The target is a human CUB domain-containing protein. The site considered here is a surface of beta strands and neighbouring loops, with a mix of aromatic, aliphatic and charged side chains.

Target sequence: PFATAPSDCGGHYTDEYGRIFNYAGPKTECVWIIELNPGEIVTVAIPDLKGFACGKEYVEVLDGPPGSESLDRICKAFSTFYYSSSNIITIKYSREPSHPPTFFEIYYFVDAWSTH

The binder is a nanobody, which starts as: QVQLVESGGGLVQAGGSLRLSCAASGFTSSINMMAWFRRAPGKEREFVAAIYLRRNLRFYTDSVKGRFTISRDHAKNTVSLQMNSLRPEDTAVYYCAARESYSGKRIGFAYWGQGTRVTVSA

Here is the predicted structure of the unmutated complex.
């Protein structure tokens, strides 16, 4: 566990791997876009969404840029992995305004053996 | 073909330590991740820890962070799980698993060991 600066509400990530931490500020919807090189596949790992309040907050994983097909919308995760069909995956966090943000940590990495 | 053999399980008192090892044979260059999962009596299999083999990126479920460390020995093609500060709730059969890079067909962990039993007494 490393101490890092709190995440902004969203962002655009192009490194081959990284970590996304939840935003703890007043915004209720945050969007992180992971965009790797064309031909690469990104894998997203969500080890745990401990403490999430189902019905009041969720994480959504989209297969592509914002507006793309949803792979899942979750408030509970237990060793969950998602794979893009292209070089882009989008992570969204949403919460009701009355519910404080819950901490989470999401990992992503390039899948070096893309065949598409 | 990929084969995974776990070792190092056993009985230990709460607060104790164990080190699990997973020996892999038949590995191909398409294997990009190894992981440990566990199944406690009456529960579904759960993720414990993983290591992305091409980078030194390690993942842990929250309940084991700070207590468990996954590591890889490149020379011996083994992955280990050092388990410290063990609790009775860590009692489970621990499975080693391996994942291939996405190939347009199979997603997730395709190869599994037989498991090694860990019992943590109060």
């Amino acid at each position: 566990p490393f101490a890092t600066a709190p995440s902004d509400c969203g962002g655009h990530y192009t490194d081959e791997y990284g970590r996304i931490f939840n935003y703890a500020g007043p915004k209720t919807e945050c969007v992180w876009i992971i965009e790797l090189n064309p031909g690469e596949i990104v894998t997203v790992a969500i080890p745990d969404l401990k403490g999430f309040a189902c019905g009041k907050e969720y994480v959504e994983v989209l297969d592509g840029p914002p507006g793309s097909e949803s792979l899942d919308r979750i408030c509970k995760a237990f060793s969950t992995f998602y794979y893009s069909s292209s070089n882009i995956i989008t992570i969204k966090y949403s919460r009701e305004p009355s519910h404080p943000p819950t901490f989470f940590e999401i990992y992503y990495f390039v899948d070096a053996w893309s065949t598409h | 073909q990929v084969q995974l053999v776990e070792s190092g399980g056993g009985l230990v008192q709460a607060g104790g330590s164990l080190r699990l090892s997973c020996a892999a044979s038949g590995f191909t260059s398409s294997i990009n991740m190894m992981a440990w999962f566990r199944r406690a009596p009456g529960k579904e299999r759960e993720f414990v820890a993983a290591i992305y083999l091409r980078r030194n990126l390690r993942f842990y479920t929250d309940s084991v962070k700070g207590r468990f460390t996954i590591s890889r020995d490149h020379a011996k093609n083994t992955v280990s799980l050092q388990m410290n500060s063990l609790r009775p709730e860590d009692t489970a059969v621990y499975y080693c698993a391996a994942r291939e890079s996405y190939s347009g067909k199979r997603i997730g962990f395709a190869y599994w060991g037989q498991g090694t039993r860990v019992t943590v007494s109060a």

Binding effects here are predictions drawn from modelled interfaces, so neither structures nor outcomes are measured. Numbering runs sequentially along each chain and follows no antibody scheme. Each variant is built on, and compared with, the best design so far, called the parent.

What does R58T/Y102S/S103D do to the starting design? These changes fall in CDR2 and CDR3, and the old residues have no assignable contacts because the parent cannot be placed reliably on the target. The result is a predicted loss. The variant's placement is also uncertain, so contacts offer no explanation, and the parent stays.

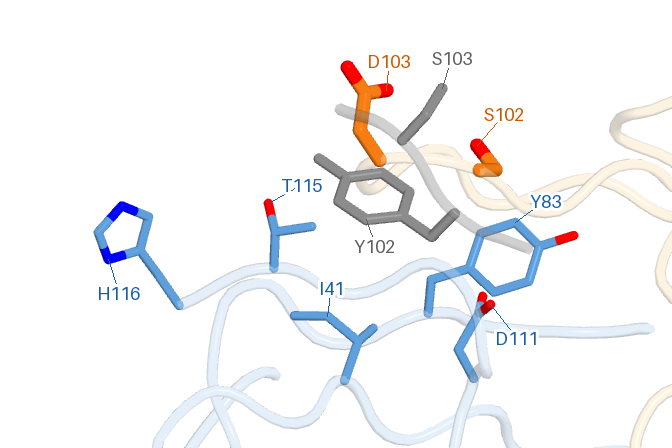
Y102S and S103D near target I41, Y83, D111, T115 and H116, with old side chains gray, new ones orange and target residues blue. Dashes in these pictures mark polar contacts in a single prediction; the discussion ignores those that don't recur across predictions.

How does S101Y/Y102R/S103A fare? It replaces three consecutive CDR3 residues whose partners are likewise unknown. Predicted affinity decreases, and the changes are dropped. With no dependable binding mode before or after, the cause remains open.

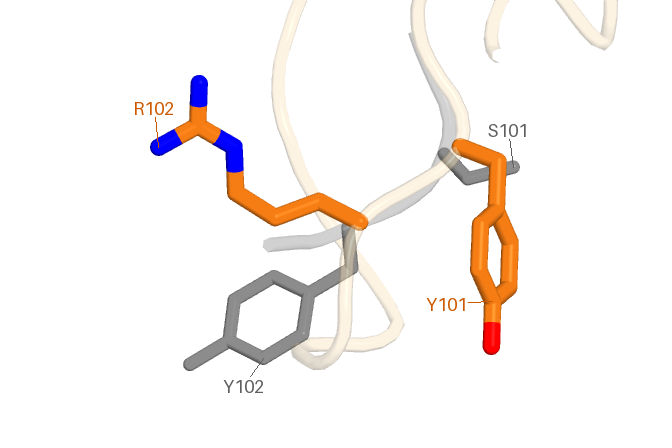
Y102R and S101Y, with the old binder overlaid on the new pose and no target residue near enough to draw.

What follows from Y52Q alone? The old tyrosine sits in CDR2, with no established target contact. This change brings a large predicted gain, and the variant becomes the parent. The nanobody now adopts a well-defined position, with Q52 against target F109. A slimmer, flexible side chain may fit where the ring did not, though the uncertain starting structure cannot confirm a clash.

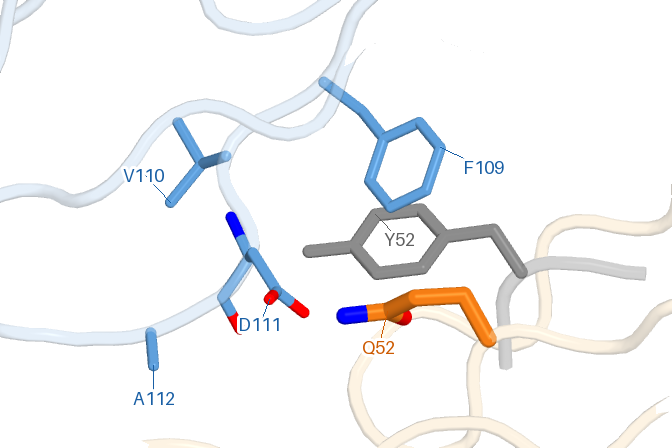
Y52Q beside target F109, V110, D111 and A112.

What happens with N32S/M33I/S101P? In CDR1, N32 hydrogen-bonds to target D111 and M33 lies against target F81 and F109, while S101 in CDR3 has no consistent partner. The modelled interaction gets much stronger, and all three changes are carried forward.

S32 keeps the hydrogen bond, I33 retains target F109, and P101 meets target A112. Binder R99 also settles against target D111. Proline may stiffen CDR3 in a useful shape while adding nonpolar contact, but no single change can be credited.

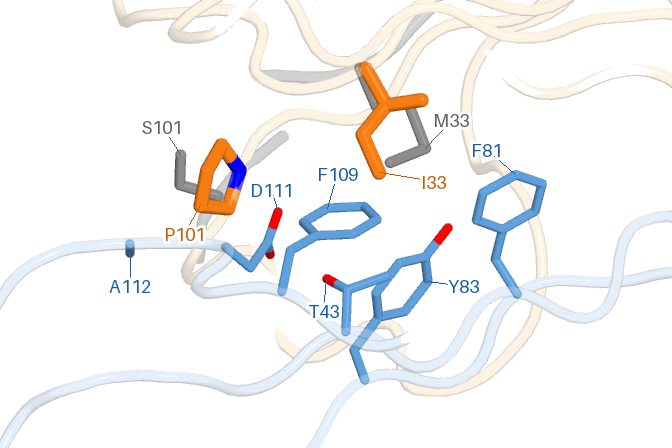
M33I and S101P with target T43, F81, Y83, F109, D111 and A112.

How does I33L/R54Y/Y102A compare with this parent? Beforehand, I33 touches target F109, R54 in CDR2 touches target W113, and Y102 rests on target A112 while hydrogen-bonding to the backbone of target W113. Predicted affinity is about the same, so the parent stays.

L33 reaches target F81 as well as F109, Y54 covers target D111, A112 and W113, and A102 makes no lasting contact. In the framework, E46 gains a salt bridge to target K50, while D62 loses target D48. These gains and losses may cancel.

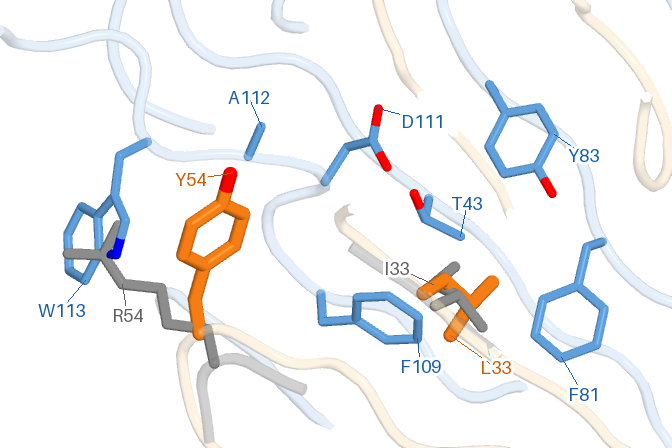
I33L and R54Y among target F81, F109, D111, A112 and W113.

What is the effect of I33L/Q52N/Y102L? Both I33 and Q52 contact target F109, and Y102 engages target A112 and W113. There is a slight predicted loss, and the variant is set aside.

L33 adds target F81, N52 keeps target F109 and bonds to the backbone of V110, and L102 disengages. Binder F47, A50 and L57 lose contact with target P47, F81 and F109, respectively. The shorter amide at 52 might shift the nanobody at the expense of that packing, although it is not tested alone.

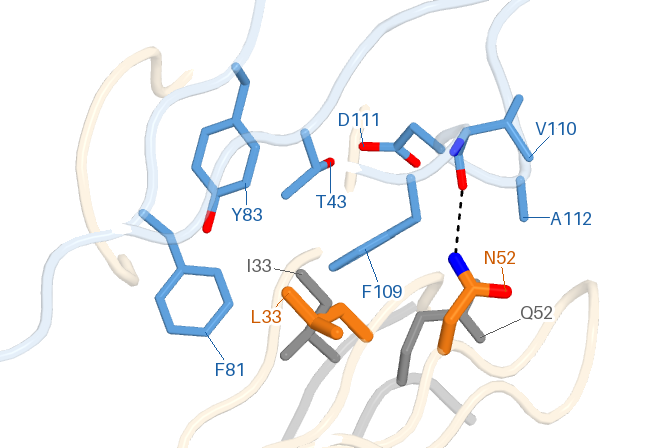
I33L and Q52N near target F81, F109, V110 and D111.

Does R106H alter the picture? This CDR3 arginine forms salt bridges with target D63 and E69, leans on target L71, and pairs its backbone with that of target Y83. The change is predicted to be damaging, though with some doubt, and is not kept. H106 preserves the L71 and Y83 contacts and adds target S85, but both salt bridges disappear. Histidine is shorter and mostly uncharged, so it probably suits this acidic patch less well.

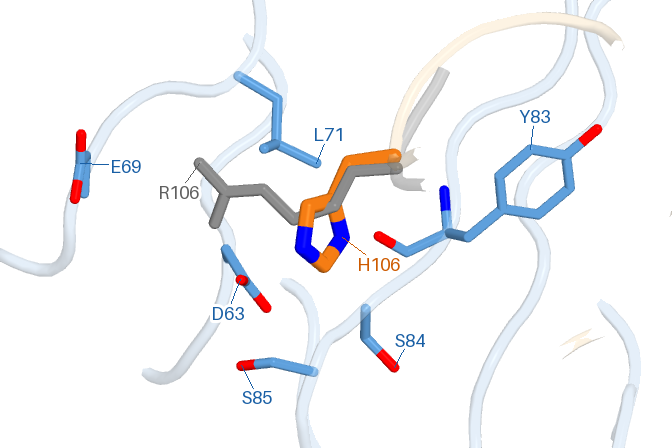
R106H with target D63, E69, L71, Y83, S84 and S85.

What comes of S32D/A50N/G108V? S32 hydrogen-bonds to target D111, A50 in CDR2 sits against target F81, and the backbone of G108 in CDR3 bonds to target F81 and Y83. Predicted affinity decreases sharply, and the parent is retained.

The variant no longer has a reliable placement. Each change is a plausible cause: aspartate could repel target D111, asparagine puts a larger polar group against an aromatic ring, and valine could crowd the close backbone pairing that glycine permits.

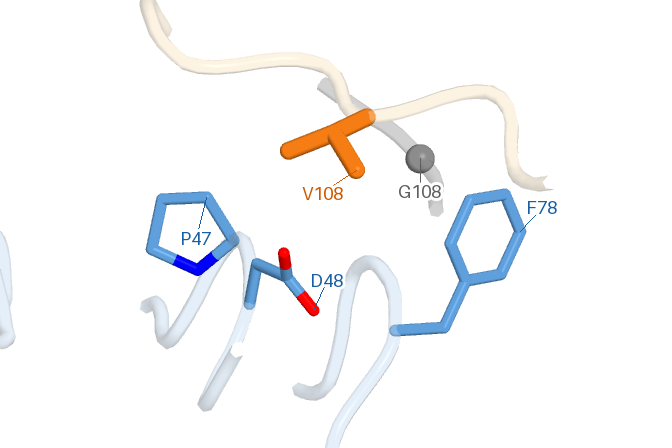
G108V, with the old binder overlaid on the new pose and target P47, D48 and F78 drawn.

Where does I33L/Y102L/K105T leave the design? I33 contacts target F109, Y102 contacts target A112 and W113, and K105 in CDR3 only grazes target Y83. The combination is predicted to be tolerated, without enough difference to replace the parent.

L33 trades target F109 for F81, L102 brushes target H116, and T105 remains marginal. Since I33L/Y102L also appears in the slightly weaker-modelled Q52N variant, this result hints that glutamine is the better fit at 52.

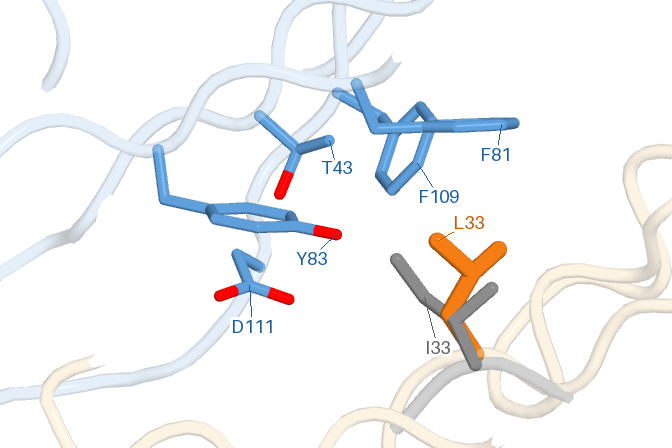
I33L amid target T43, F81, Y83, F109 and D111.

What does R58T do on its own? R58 lies in CDR2 without a regular target partner. The modelled interaction is essentially unchanged, and the parent stays. T58 also finds no partner, which probably explains the tolerance. Binder Y102 picks up hydrogen bonds to target G39 and H116, a reminder that extra contacts in a model need not yield a predicted gain.

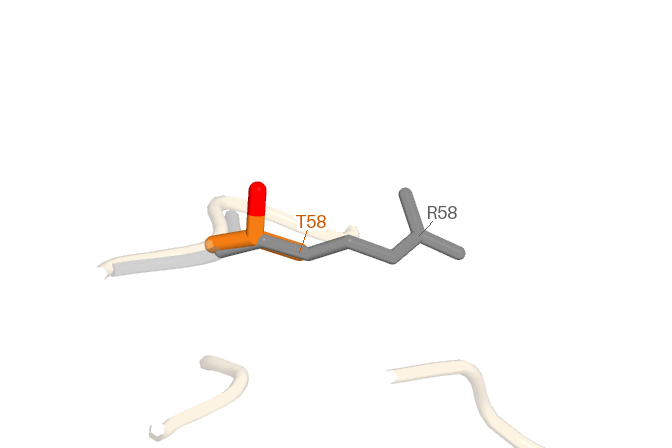
R58T, with no target residue close enough to show.

How does the interface respond to I33L/E100D/Y102S? I33 touches target F109 and Y102 touches target A112 and W113, whereas E100 in CDR3 has no persistent contact. Predicted affinity holds roughly level, and the changes are not adopted.

L33 spans target F81 and F109, while neither D100 nor S102 engages. Binder S29 and L53 gain contacts with target W113, and R99 loses its packing against target D111. The tyrosine at 102 appears dispensable here, perhaps because other contacts compensate.

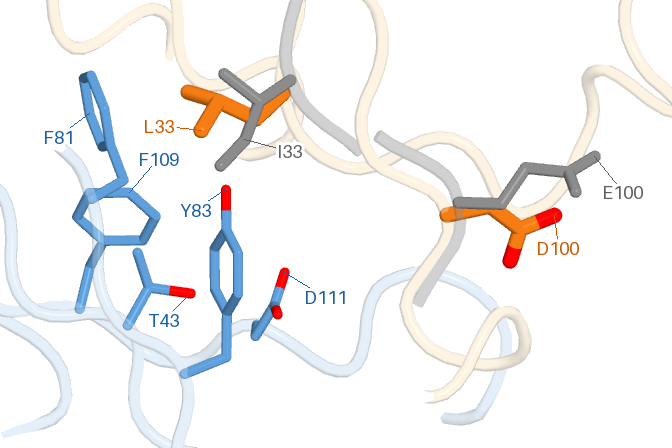
I33L and E100D with target T43, F81, Y83, F109 and D111.

What about K105I? The lysine makes only glancing contact with target Y83. There is no clear predicted gain or loss, so the parent stands. Isoleucine skims Y83 just as lightly. Together with the earlier threonine, this suggests that position 105 is too peripheral for its charge or hydrophobicity to matter much.

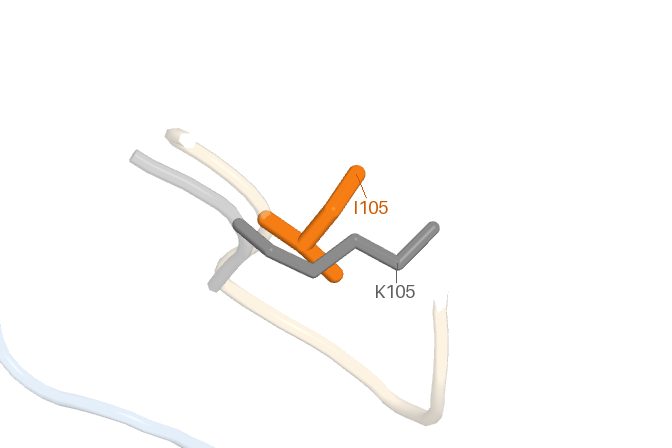
K105I, with no target residue within drawing range.

How does P101M play out? The proline rests against target A112. The modelled interaction gets weaker, so proline is kept. M101 still reaches A112, but binder R99 loses both its salt bridge and its packing with target D111, despite new D111 contacts from binder I33 and Q52. Proline's value therefore seems to lie in shaping CDR3 and positioning its neighbours, which flexible methionine would do less well.

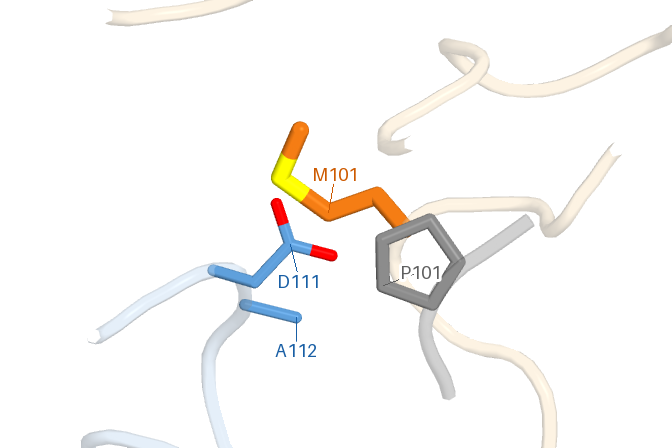
P101M beside target D111 and A112.

What results from I33L/L53W/Y102L? I33 lies on target F109, Y102 engages target A112 and W113, and L53 in CDR2 has no stable partner. Predicted affinity increases slightly, and the variant becomes the parent.

L33 moves to target F81, while neither W53 nor L102 holds a contact. Binder R54 gains packing with target V110, and R55 with target E16. Tryptophan may adjust CDR2 indirectly, but the changed residues' own contacts do not explain the gain.

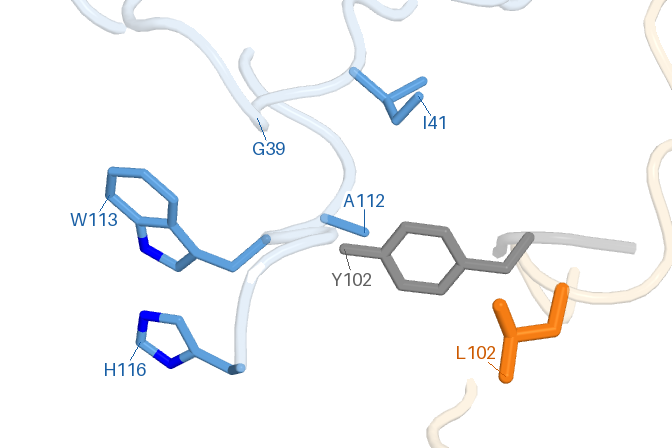
Y102L near target G39, I41, A112, W113 and H116.

That variant is the best overall, a large predicted gain over the start, and carries N32S/M33L/Y52Q/L53W/S101P/Y102L.

Final sequence: QVQLVESGGGLVQAGGSLRLSCAASGFTSSISLMAWFRRAPGKEREFVAAIQWRRNLRFYTDSVKGRFTISRDHAKNTVSLQMNSLRPEDTAVYYCAAREPLSGKRIGFAYWGQGTRVTVSA

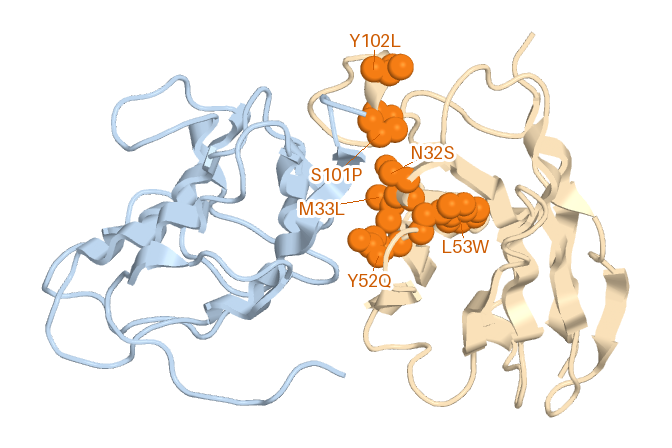
The whole final complex, with the target pale blue, the binder pale orange and side chains that differ from the start as orange spheres.

The predictions favor a binder that covers the target's aromatic centre with nonpolar side chains. Binder L33, F47, A50 and F109 gather around target F81, while binder L57 and F59 cover target F109, joined by glutamine at 52. Around this core they favor complementary charges: binder R106 with target D63 and E69, R99 with target D111, and R54 and R55 with target E16, although R54 appears replaceable. A small neutral hydrogen-bonding residue suits binder position 32, proline suits 101, and the backbones of R106 and G108 pair with the target strand bearing Y83 and F81.

Binder positions 58, 102 and 105 look permissive once the binding mode is established, and 33 accepts leucine or isoleucine. The predictions argue against tyrosine at 52, methionine at 101 and, less firmly, histidine at 106. They strongly disfavor combining an acid at 32 with larger side chains at 50 and 108.